Antibody Fv edits against a Thiothrix cysteine-rich secretory protein

This site asks a binder to cover exposed hydrophobic side chains while also satisfying the charged and polar groups around them, on a surface of helices, strands and loops. The target is a cysteine-rich secretory protein family protein from Thiothrix, possibly a single domain of it. All the structures and binding effects described here are computed by a prediction model, and none is a laboratory measurement.

Target: MQRLAFVCLLTITGAACTLAPNVPARALPLNATLMLTAHNAVRAPLGLPSLQWSAPLATYAQTWAATLASQPACQMHHRQELGKDEWQVGENLFWSGPRRWSDGRIELEPISPSRVAALWANEVQDYDYASHQCRLGAQCGHYTQMVWRNTQELGCAAAVCGDLGQIWVCNYYPAGNWLGQRPY

Starting Fv: VH: EVQLVESGGGLVQPGGSLRLSCAASGFNFKYDVTHWVRQAPGKGLEWVAYIDTVDDTTSYADSVKGRFTISADTSKNTAYLQMNSLRAEDTAVYYCARQVFRLSLRGGRNEILVRSYWGQGTLVTVSS VL: DIQMTQSPSSLSASVGDRVTITCRASQSISNYLAWYQQKPGKAPKLLIYSADYLQSGVPSRFSGSRSGTDFTLTISSLQPEDFATYYCQQNYSYLWTFGQGTKVEIK

In silico complex, binder last:
């Protein structure tokens, strides 16, 4: 049965039906332990403190993932209020398109938190620590946020797009990637 | 620059065993997927096995399943192929290949770029 | 099991010719297609990855393209060093599969 933002469920006990305008484009279960372990596996060899999982940050990430997944294009963009709400949080985004078969089937691509974290962490290949520069034309901000020394907490969530793509959001507290600073 | 060096090939009788090694140097690609690919004399390329240490998965071609075992020691940046119960049809040059992934941004979405690096191969001959 | 059908199996060409090799996947593999060049006694050399990205150090006369499940390797002006066997390979799945190869010979 499809769950929609405007579906009212009545109970026999007489509880009030409340319409929730934030019905997600289907939430995608995300293994929190695996995502946290993957981040800490990248941090440990650098001598960095382990991150801790934050349920509040995961809920915060879920709201943004659902927002992006509800848009027709399902494109990645950072939260507009970055750094001004009650948290100054960092943000890493990931998108994957659906798996498409020659017989016309379209499925959700099976992707693990370990693989998403590895894709972000592999940006180290383009990162020059001495100059704090990323190779021209490359991205390094996912990696530098993952290994930001002062960041303490991690929370992530994922959502399914209308085309069976998926968006993953990880939020970090305190935020990393401050201009002119090195992650470690 | 990545270099892959296979070793451990040689002549072995049918039913024998060999252990191949694939050592990587240049820099550490601990997020890679490692593959073994073989090429029999005068033939095309045949995939043999992979190991993905990120997701802790392995798989094997049907022709070698139950006889070959792939493993890795990430601390040594080295992968291994243990080959048991060797047959004449296992005679081939064995290549090790590293599958490397990188995100590239395109149109507000990321794209996963997939490359591979190959060693020069080690010859395995199974003959009585 | 993803089958890669490569054609032609061989071709003869002269230096300066435009050469086209095709590879068809038995299902969608997105852009997860690589092209390799192999010379006798040598390992395969990566030319094109992700269907149309040129590997570093590979001459710009090599290009790749995709239309649906059909993939094409083009050599715009064949050079003496380009006589070799060429393979396509899908890496959409970790269960890699290769085309049968195309031998490019001097006319």
């Amino acid at each position: 049965m499809q769950r929609l933002a405007f579906v009212c469920l009545l109970t026999i006990t007489g509880a009030a039906c409340t319409l929730a305008p934030n019905v997600p484009a289907r939430a995608l279960p995300l293994n929190a332990t695996l995502m946290l372990t993957a981040h800490n596996a990248v941090r440990a060899p650098l001598g960095l403190p382990s991150l801790q999982w934050s349920a509040p940050l995961a809920t915060y990430a879920q709201t943004w993932a659902a927002t992006l997944a509800s848009q027709p294009a399902c494109q990645m963009h950072h939260r507009q209020e970055l750094g001004k709400d009650e948290w100054q949080v960092g943000e890493n985004l990931f998108w994957s398109g659906p798996r498409r078969w020659s017989d016309g089937r379209i499925e959700l691509e099976p992707i693990s938190p370990s693989r998403v974290a590895a894709l972000w962490a592999n940006e180290v290949q383009d990162y020059d620590y001495a100059s704090h520069q990323c190779r021209l034309g490359a991205q390094c901000g996912h990696y530098t946020q993952m290994v930001w020394r002062n960041t303490q907490e991690l929370g992530c969530a994922a959502a399914v797009c209308g085309d069976l793509g998926q968006i993953w959001v990880c939020n970090y507290y305190p935020a990393g990637n401050w201009l002119g600073q090195r992650p470690y | 620059e990545v270099q892959l060096v296979e070793s451990g090939g040689g002549l072995v009788q049918p039913g024998g065993s060999l252990r191949l090694s694939c050592a990587a140097s240049g820099f550490n690609f601990k997020y890679d997927v490692t593959h073994w690919v073989r090429q029999a004399p005068g033939k095309g390329l045949e995939w043999v096995a992979y190991i993905d240490t990120v997701d802790d998965t392995t798989s094997y071609a049907d022709s070698v399943k139950g006889r070959f075992t792939i493993s890795a020691d990430t601390s040594k940046n080295t992968a291994y192929l243990q080959m048991n119960s060797l047959r004449a049809e296992d005679t081939a040059v064995y290549y090790c290949a590293r599958q490397v992934f990188r995100l590239s941004l395109r149109g507000g979405r990321n794209e996963i770029l997939v490359r591979s690096y190959w060693g020069q191969g080690t010859l395995v001959t199974v003959s009585s | 099991d993803i089958q890669m059908t490569q054609s032609p199996s061989s071709l003869s060409a002269s230096v300066g010719d435009r050469v086209t090799i095709t590879c068809r996947a038995s299902q969608s593999i997105s852009n997860y297609l690589a092209w390799y060049q192999q010379k006798p006694g040598k390992a395969p050399k990566l030319l094109i990855y992700s269907a149309d990205y040129l590997q570093s150090g590979v001459p710009s006369r090599f290009s790749g393209s995709r239309s649906g499940t059909d993939f094409t390797l083009t050599i715009s002006s064949l050079q003496p060093e380009d006589f070799a066997t060429y393979y396509c390979q899908q890496n959409y799945s970790y269960l890699w599969t290769f085309g049968q190869g195309t031998k490019v010979e001097i006319k």

Numbering is sequential along each chain and follows no antibody scheme. Binder residues are marked heavy or light, and unmarked residues are the target's. Each step edits the best design so far and is compared with it.

The first step puts methionine in place of heavy Gly107 and aspartate in place of heavy Asn110, both in CDR-H3. The glycine's backbone hydrogen-bonds to Gln75, while the asparagine lies against Met76, Phe94 and Trp95 and hydrogen-bonds to the Trp95 backbone. Predicted affinity falls steeply, and the edits are dropped. The model cannot place this binder with confidence. Aspartate may suffer from losing the amide donor and bringing charge among hydrophobic groups, but the methionine could also be responsible.

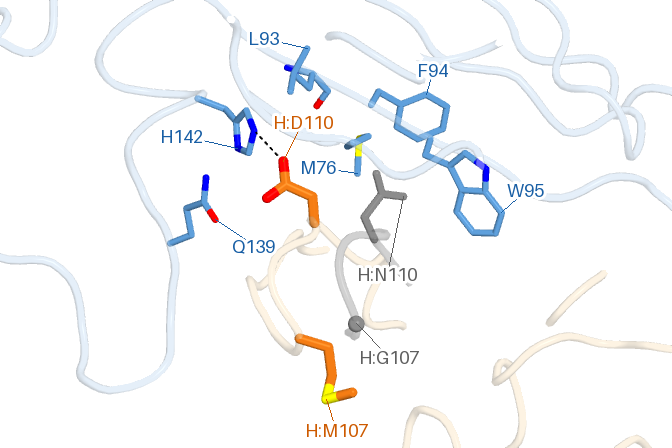
Methionine in place of heavy Gly107 and aspartate in place of heavy Asn110, with old side chains gray, new ones orange and target residues, including Met76, Phe94 and Trp95, blue. In every panel, a dashed line is a polar contact in that particular model; the description keeps to bonds found in a majority of the models.

The next step puts phenylalanine in place of heavy Leu105, which only grazes Met76 and Gln139, and asparagine in place of heavy Gly107, with its backbone bond to Gln75. The design ranks better, and both edits are carried forward. The ring rests on Met76, and the asparagine keeps the backbone bond. Elsewhere, light Ser28 gains a hydrogen bond to the Arg100 backbone and heavy Phe27 leaves Gln125. Aromatic rings pair well with methionine, which may explain the gain, though neither edit is tested alone.

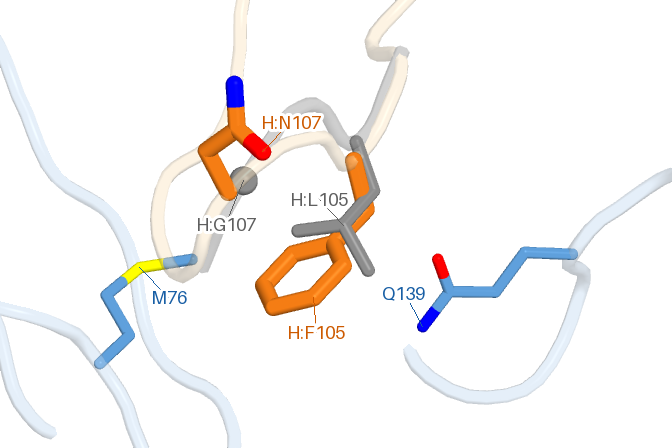
Phenylalanine in place of heavy Leu105 and asparagine in place of heavy Gly107, with Met76 and Gln139.

Serine then goes in place of heavy Val100, a CDR-H3 residue that brushes Asn122. The predicted effect is positive, and this becomes the best design so far. Serine makes only slight contact with Asn122 and Gln125, while hydrogen bonds from light Ser26, Ser28 and Tyr92 to the target disappear. A small polar group may suit these amide neighbors, but the contacts do not really explain the gain.

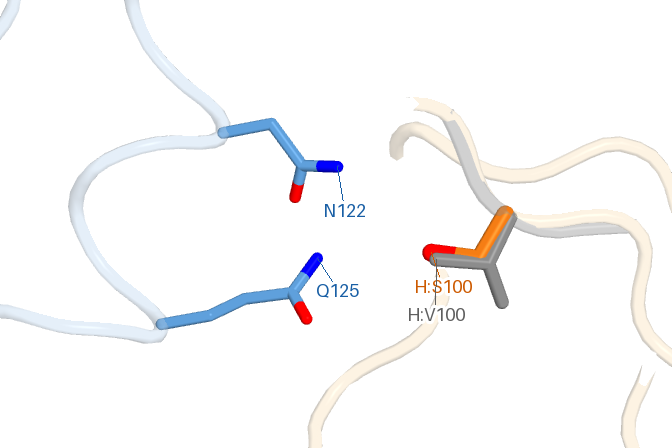
Serine in place of heavy Val100, with Asn122 and Gln125.

Leucine in place of heavy Phe101 comes together with serine in place of light Asp52. The phenylalanine, in CDR-H3, sits against Arg115 and Leu119 and hydrogen-bonds to Asn122 through its backbone; the aspartate, in CDR-L2, has no lasting target contact. The ranking is about the same, and neither edit is kept. Leucine retains Arg115 and the backbone bond but loses Leu119, and heavy Ile112 leaves Phe94. The serine makes no regular contact either. A smaller hydrophobic group seems adequate at heavy position 101.

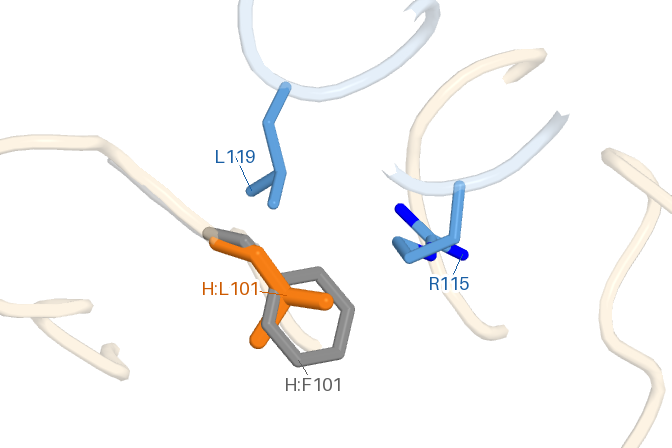
Leucine in place of heavy Phe101, with Arg115 and Leu119.

Another step tries tyrosine in place of heavy Phe101, the ring against Arg115 and Leu119. By the model, this design is less likely to bind, so phenylalanine stays. Tyrosine keeps Leu119 and the bond to Asn122 but loses Arg115. Heavy Leu103 also leaves Phe94, and heavy Arg102 no longer lies near the like charge of Arg135. The added hydroxyl may be hard to accommodate, shifting the loop.

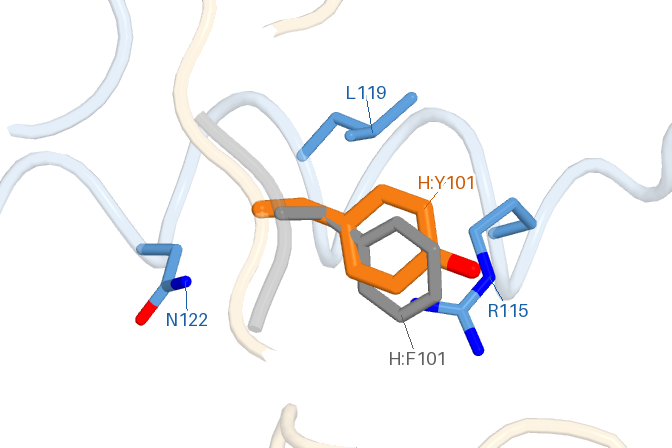
Tyrosine in place of heavy Phe101, with Arg115, Leu119 and Asn122.

Leucine in place of heavy Phe101 is next tried alone, at the same Arg115 and Leu119 contact. Predicted affinity is essentially unchanged, and the edit is not adopted. Again Arg115 and the backbone bond remain, while the Leu119 contact and that of heavy Ile112 with Phe94 go. The position apparently does not require an aromatic ring.

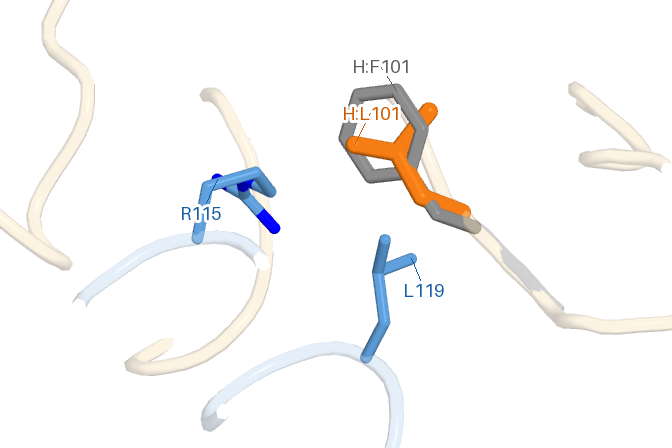
Leucine in place of heavy Phe101, shown beside Arg115 and Leu119.

In CDR-H1, phenylalanine goes in place of heavy Asp32, which has no consistent contact with the target. The predicted effect is strongly negative, and the edit is discarded. No reliable binding geometry emerges. A bulky ring may crowd the area near Asn122 and Gln125, or the aspartate may help shape the binder's own loops.

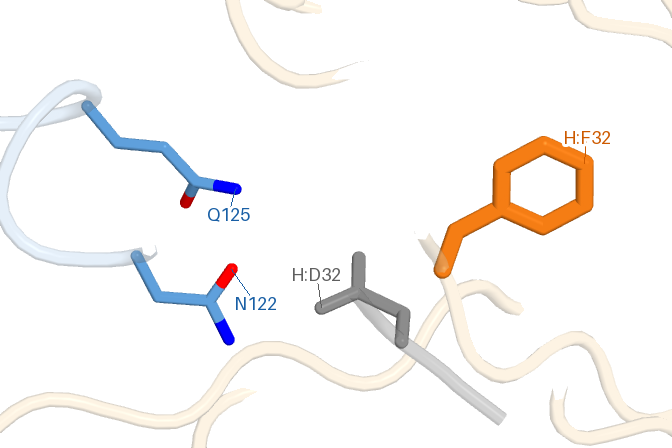
Phenylalanine in place of heavy Asp32, with Asn122 and Gln125.

The following step puts serine in place of light Asn91, a CDR-L3 residue that stays off the target. The design ranks about level, and asparagine is retained. Serine also stays off the target, which probably explains the indifference.

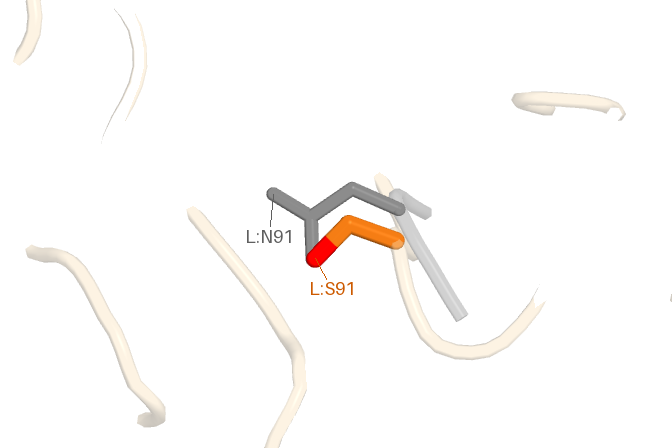
Serine in place of light Asn91, with no target residue close enough to draw.

In the same loop, lysine goes in place of light Leu95, also without a regular target contact. The predicted effect is neutral, and the edit is left out. Lysine finds no partner on the target, although light Tyr92 regains its hydrogen bond to Arg99. That bond seems to count for little.

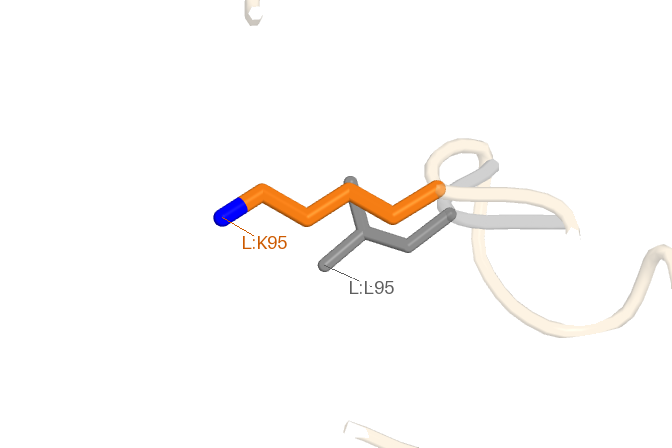
Lysine in place of light Leu95, with no target residue close enough to draw.

In CDR-H2, the edit is asparagine in place of heavy Asp55, which hydrogen-bonds to Ser112. Predicted affinity falls sharply, so aspartate stays. Asparagine still bonds to Ser112, and the contacts alone do not explain the loss. Since the two side chains are nearly the same shape, the likely cause is the missing negative charge near Arg115.

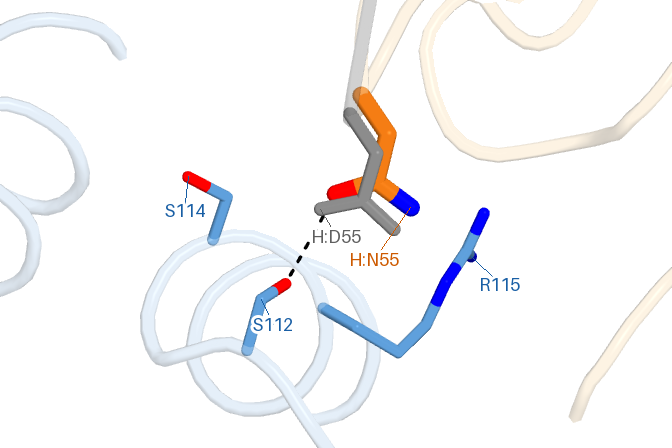
Asparagine in place of heavy Asp55, with Ser112, Ser114 and Arg115.

One step combines leucine in place of heavy Phe101, the neighbor of Arg115 and Leu119, with serine in place of light Asn91, which lies off the target. The design is about as likely to bind, by the model, and neither edit is carried forward. Leucine keeps only its backbone bond to Asn122, and serine makes no regular contact. The side-chain contacts of heavy Phe101 thus appear fairly dispensable.

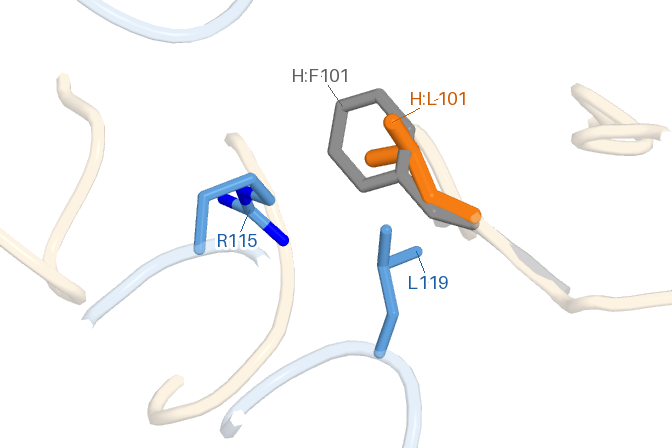
Leucine in place of heavy Phe101, drawn with Arg115 and Leu119.

Glutamine is then tried in place of heavy Asp32, the CDR-H1 residue with no consistent target contact. The design ranks worse and is set aside. Glutamine gains a hydrogen bond to Gln125, but heavy Tyr31 loses its backbone bond to Arg115 and heavy Asp55 its bond to Ser112. The binder's own heavy Arg115 also comes near the like charge of Arg135. Both replacements for heavy Asp32 are larger and uncharged, suggesting that its size or charge helps keep the loops seated.

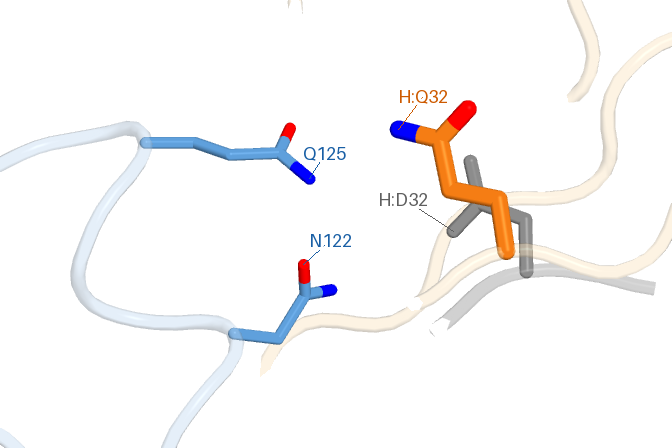
Glutamine in place of heavy Asp32, with Asn122 and Gln125.

In CDR-L1, threonine goes in place of light Ser28, which at this stage only skims Arg100. Predicted affinity holds about steady, and serine remains. Threonine makes fuller contact with Arg100, while light Gln27 leaves Trp101, so the gain and loss may cancel.

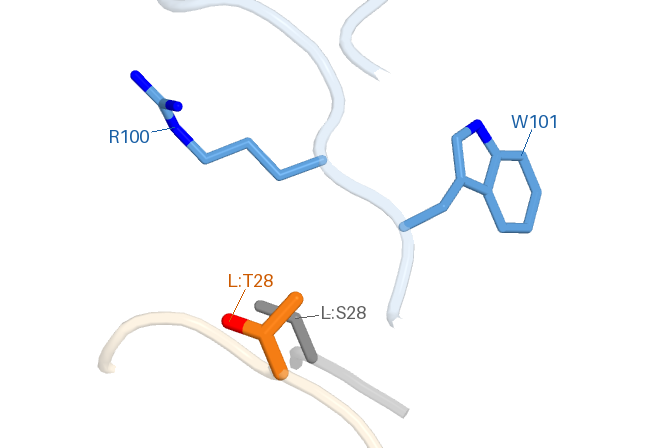
Threonine in place of light Ser28, with Arg100 and Trp101.

Back in CDR-H2, glutamate goes in place of heavy Asp52, which forms a salt bridge with Arg115. The design ranks far worse, and aspartate is kept. Glutamate holds no lasting target contact, and CDR-H1 rearranges. Heavy Tyr31 loses its bond to Arg115 and leaves Ala121 and Asn122, while heavy Phe27 meets Val124 and heavy Phe29 meets Ala118 and Asn122. The charge is unchanged, so the extra methylene probably spoils the bridge's geometry.

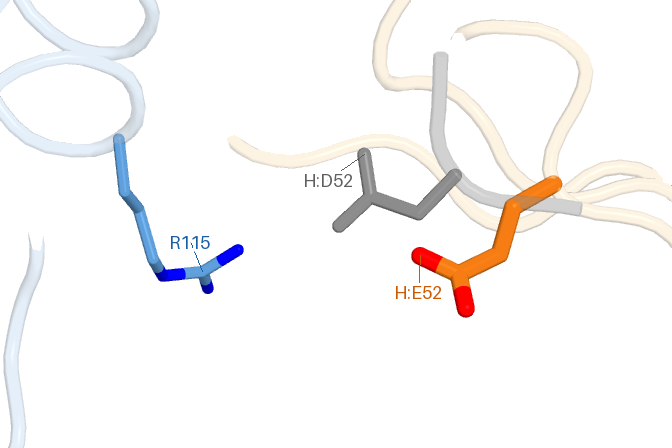
Glutamate in place of heavy Asp52, with Arg115.

The best design overall has serine in place of heavy Val100, phenylalanine in place of heavy Leu105 and asparagine in place of heavy Gly107. It ranks far better than the start, and its interface is predicted with confidence.

Final Fv: VH: EVQLVESGGGLVQPGGSLRLSCAASGFNFKYDVTHWVRQAPGKGLEWVAYIDTVDDTTSYADSVKGRFTISADTSKNTAYLQMNSLRAEDTAVYYCARQSFRLSFRNGRNEILVRSYWGQGTLVTVSS VL: DIQMTQSPSSLSASVGDRVTITCRASQSISNYLAWYQQKPGKAPKLLIYSADYLQSGVPSRFSGSRSGTDFTLTISSLQPEDFATYYCQQNYSYLWTFGQGTKVEIK

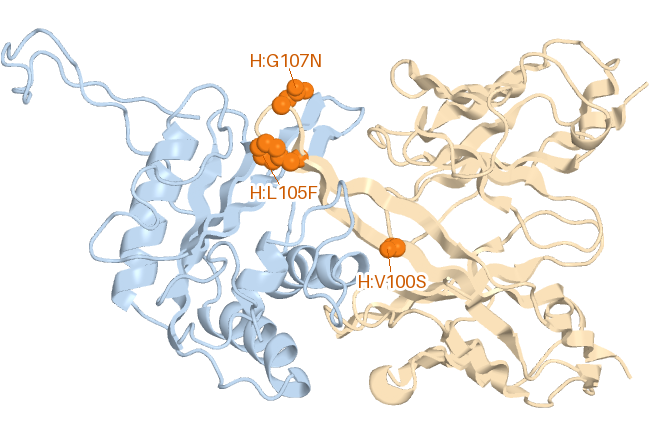
The whole final complex, with the target pale blue, the binder pale orange and side chains that differ from the start as orange spheres.

Around the target's Arg115, the predictions favor short acidic side chains: heavy Asp52 for the salt bridge and heavy Asp55 at Ser112. Heavy Tyr31 and Val54, neither of them varied, cover the helical surface there. In CDR-H3, the predictions favor serine at heavy 100, a nonpolar phenylalanine or leucine at heavy 101, and heavy Phe105 over Met76 together with heavy Asn107. The modelled interface also relies on heavy Leu103 and Ile112 against Phe94 and Leu119, heavy Arg102 paired with Asp126, and heavy Asn110 bonded to the Trp95 backbone. The light-chain edits tried make little difference. The predictions argue against lengthening heavy Asp52, neutralizing heavy Asp55, putting a larger neutral residue at heavy 32, using tyrosine at heavy 101, or combining methionine at heavy 107 with aspartate at heavy 110.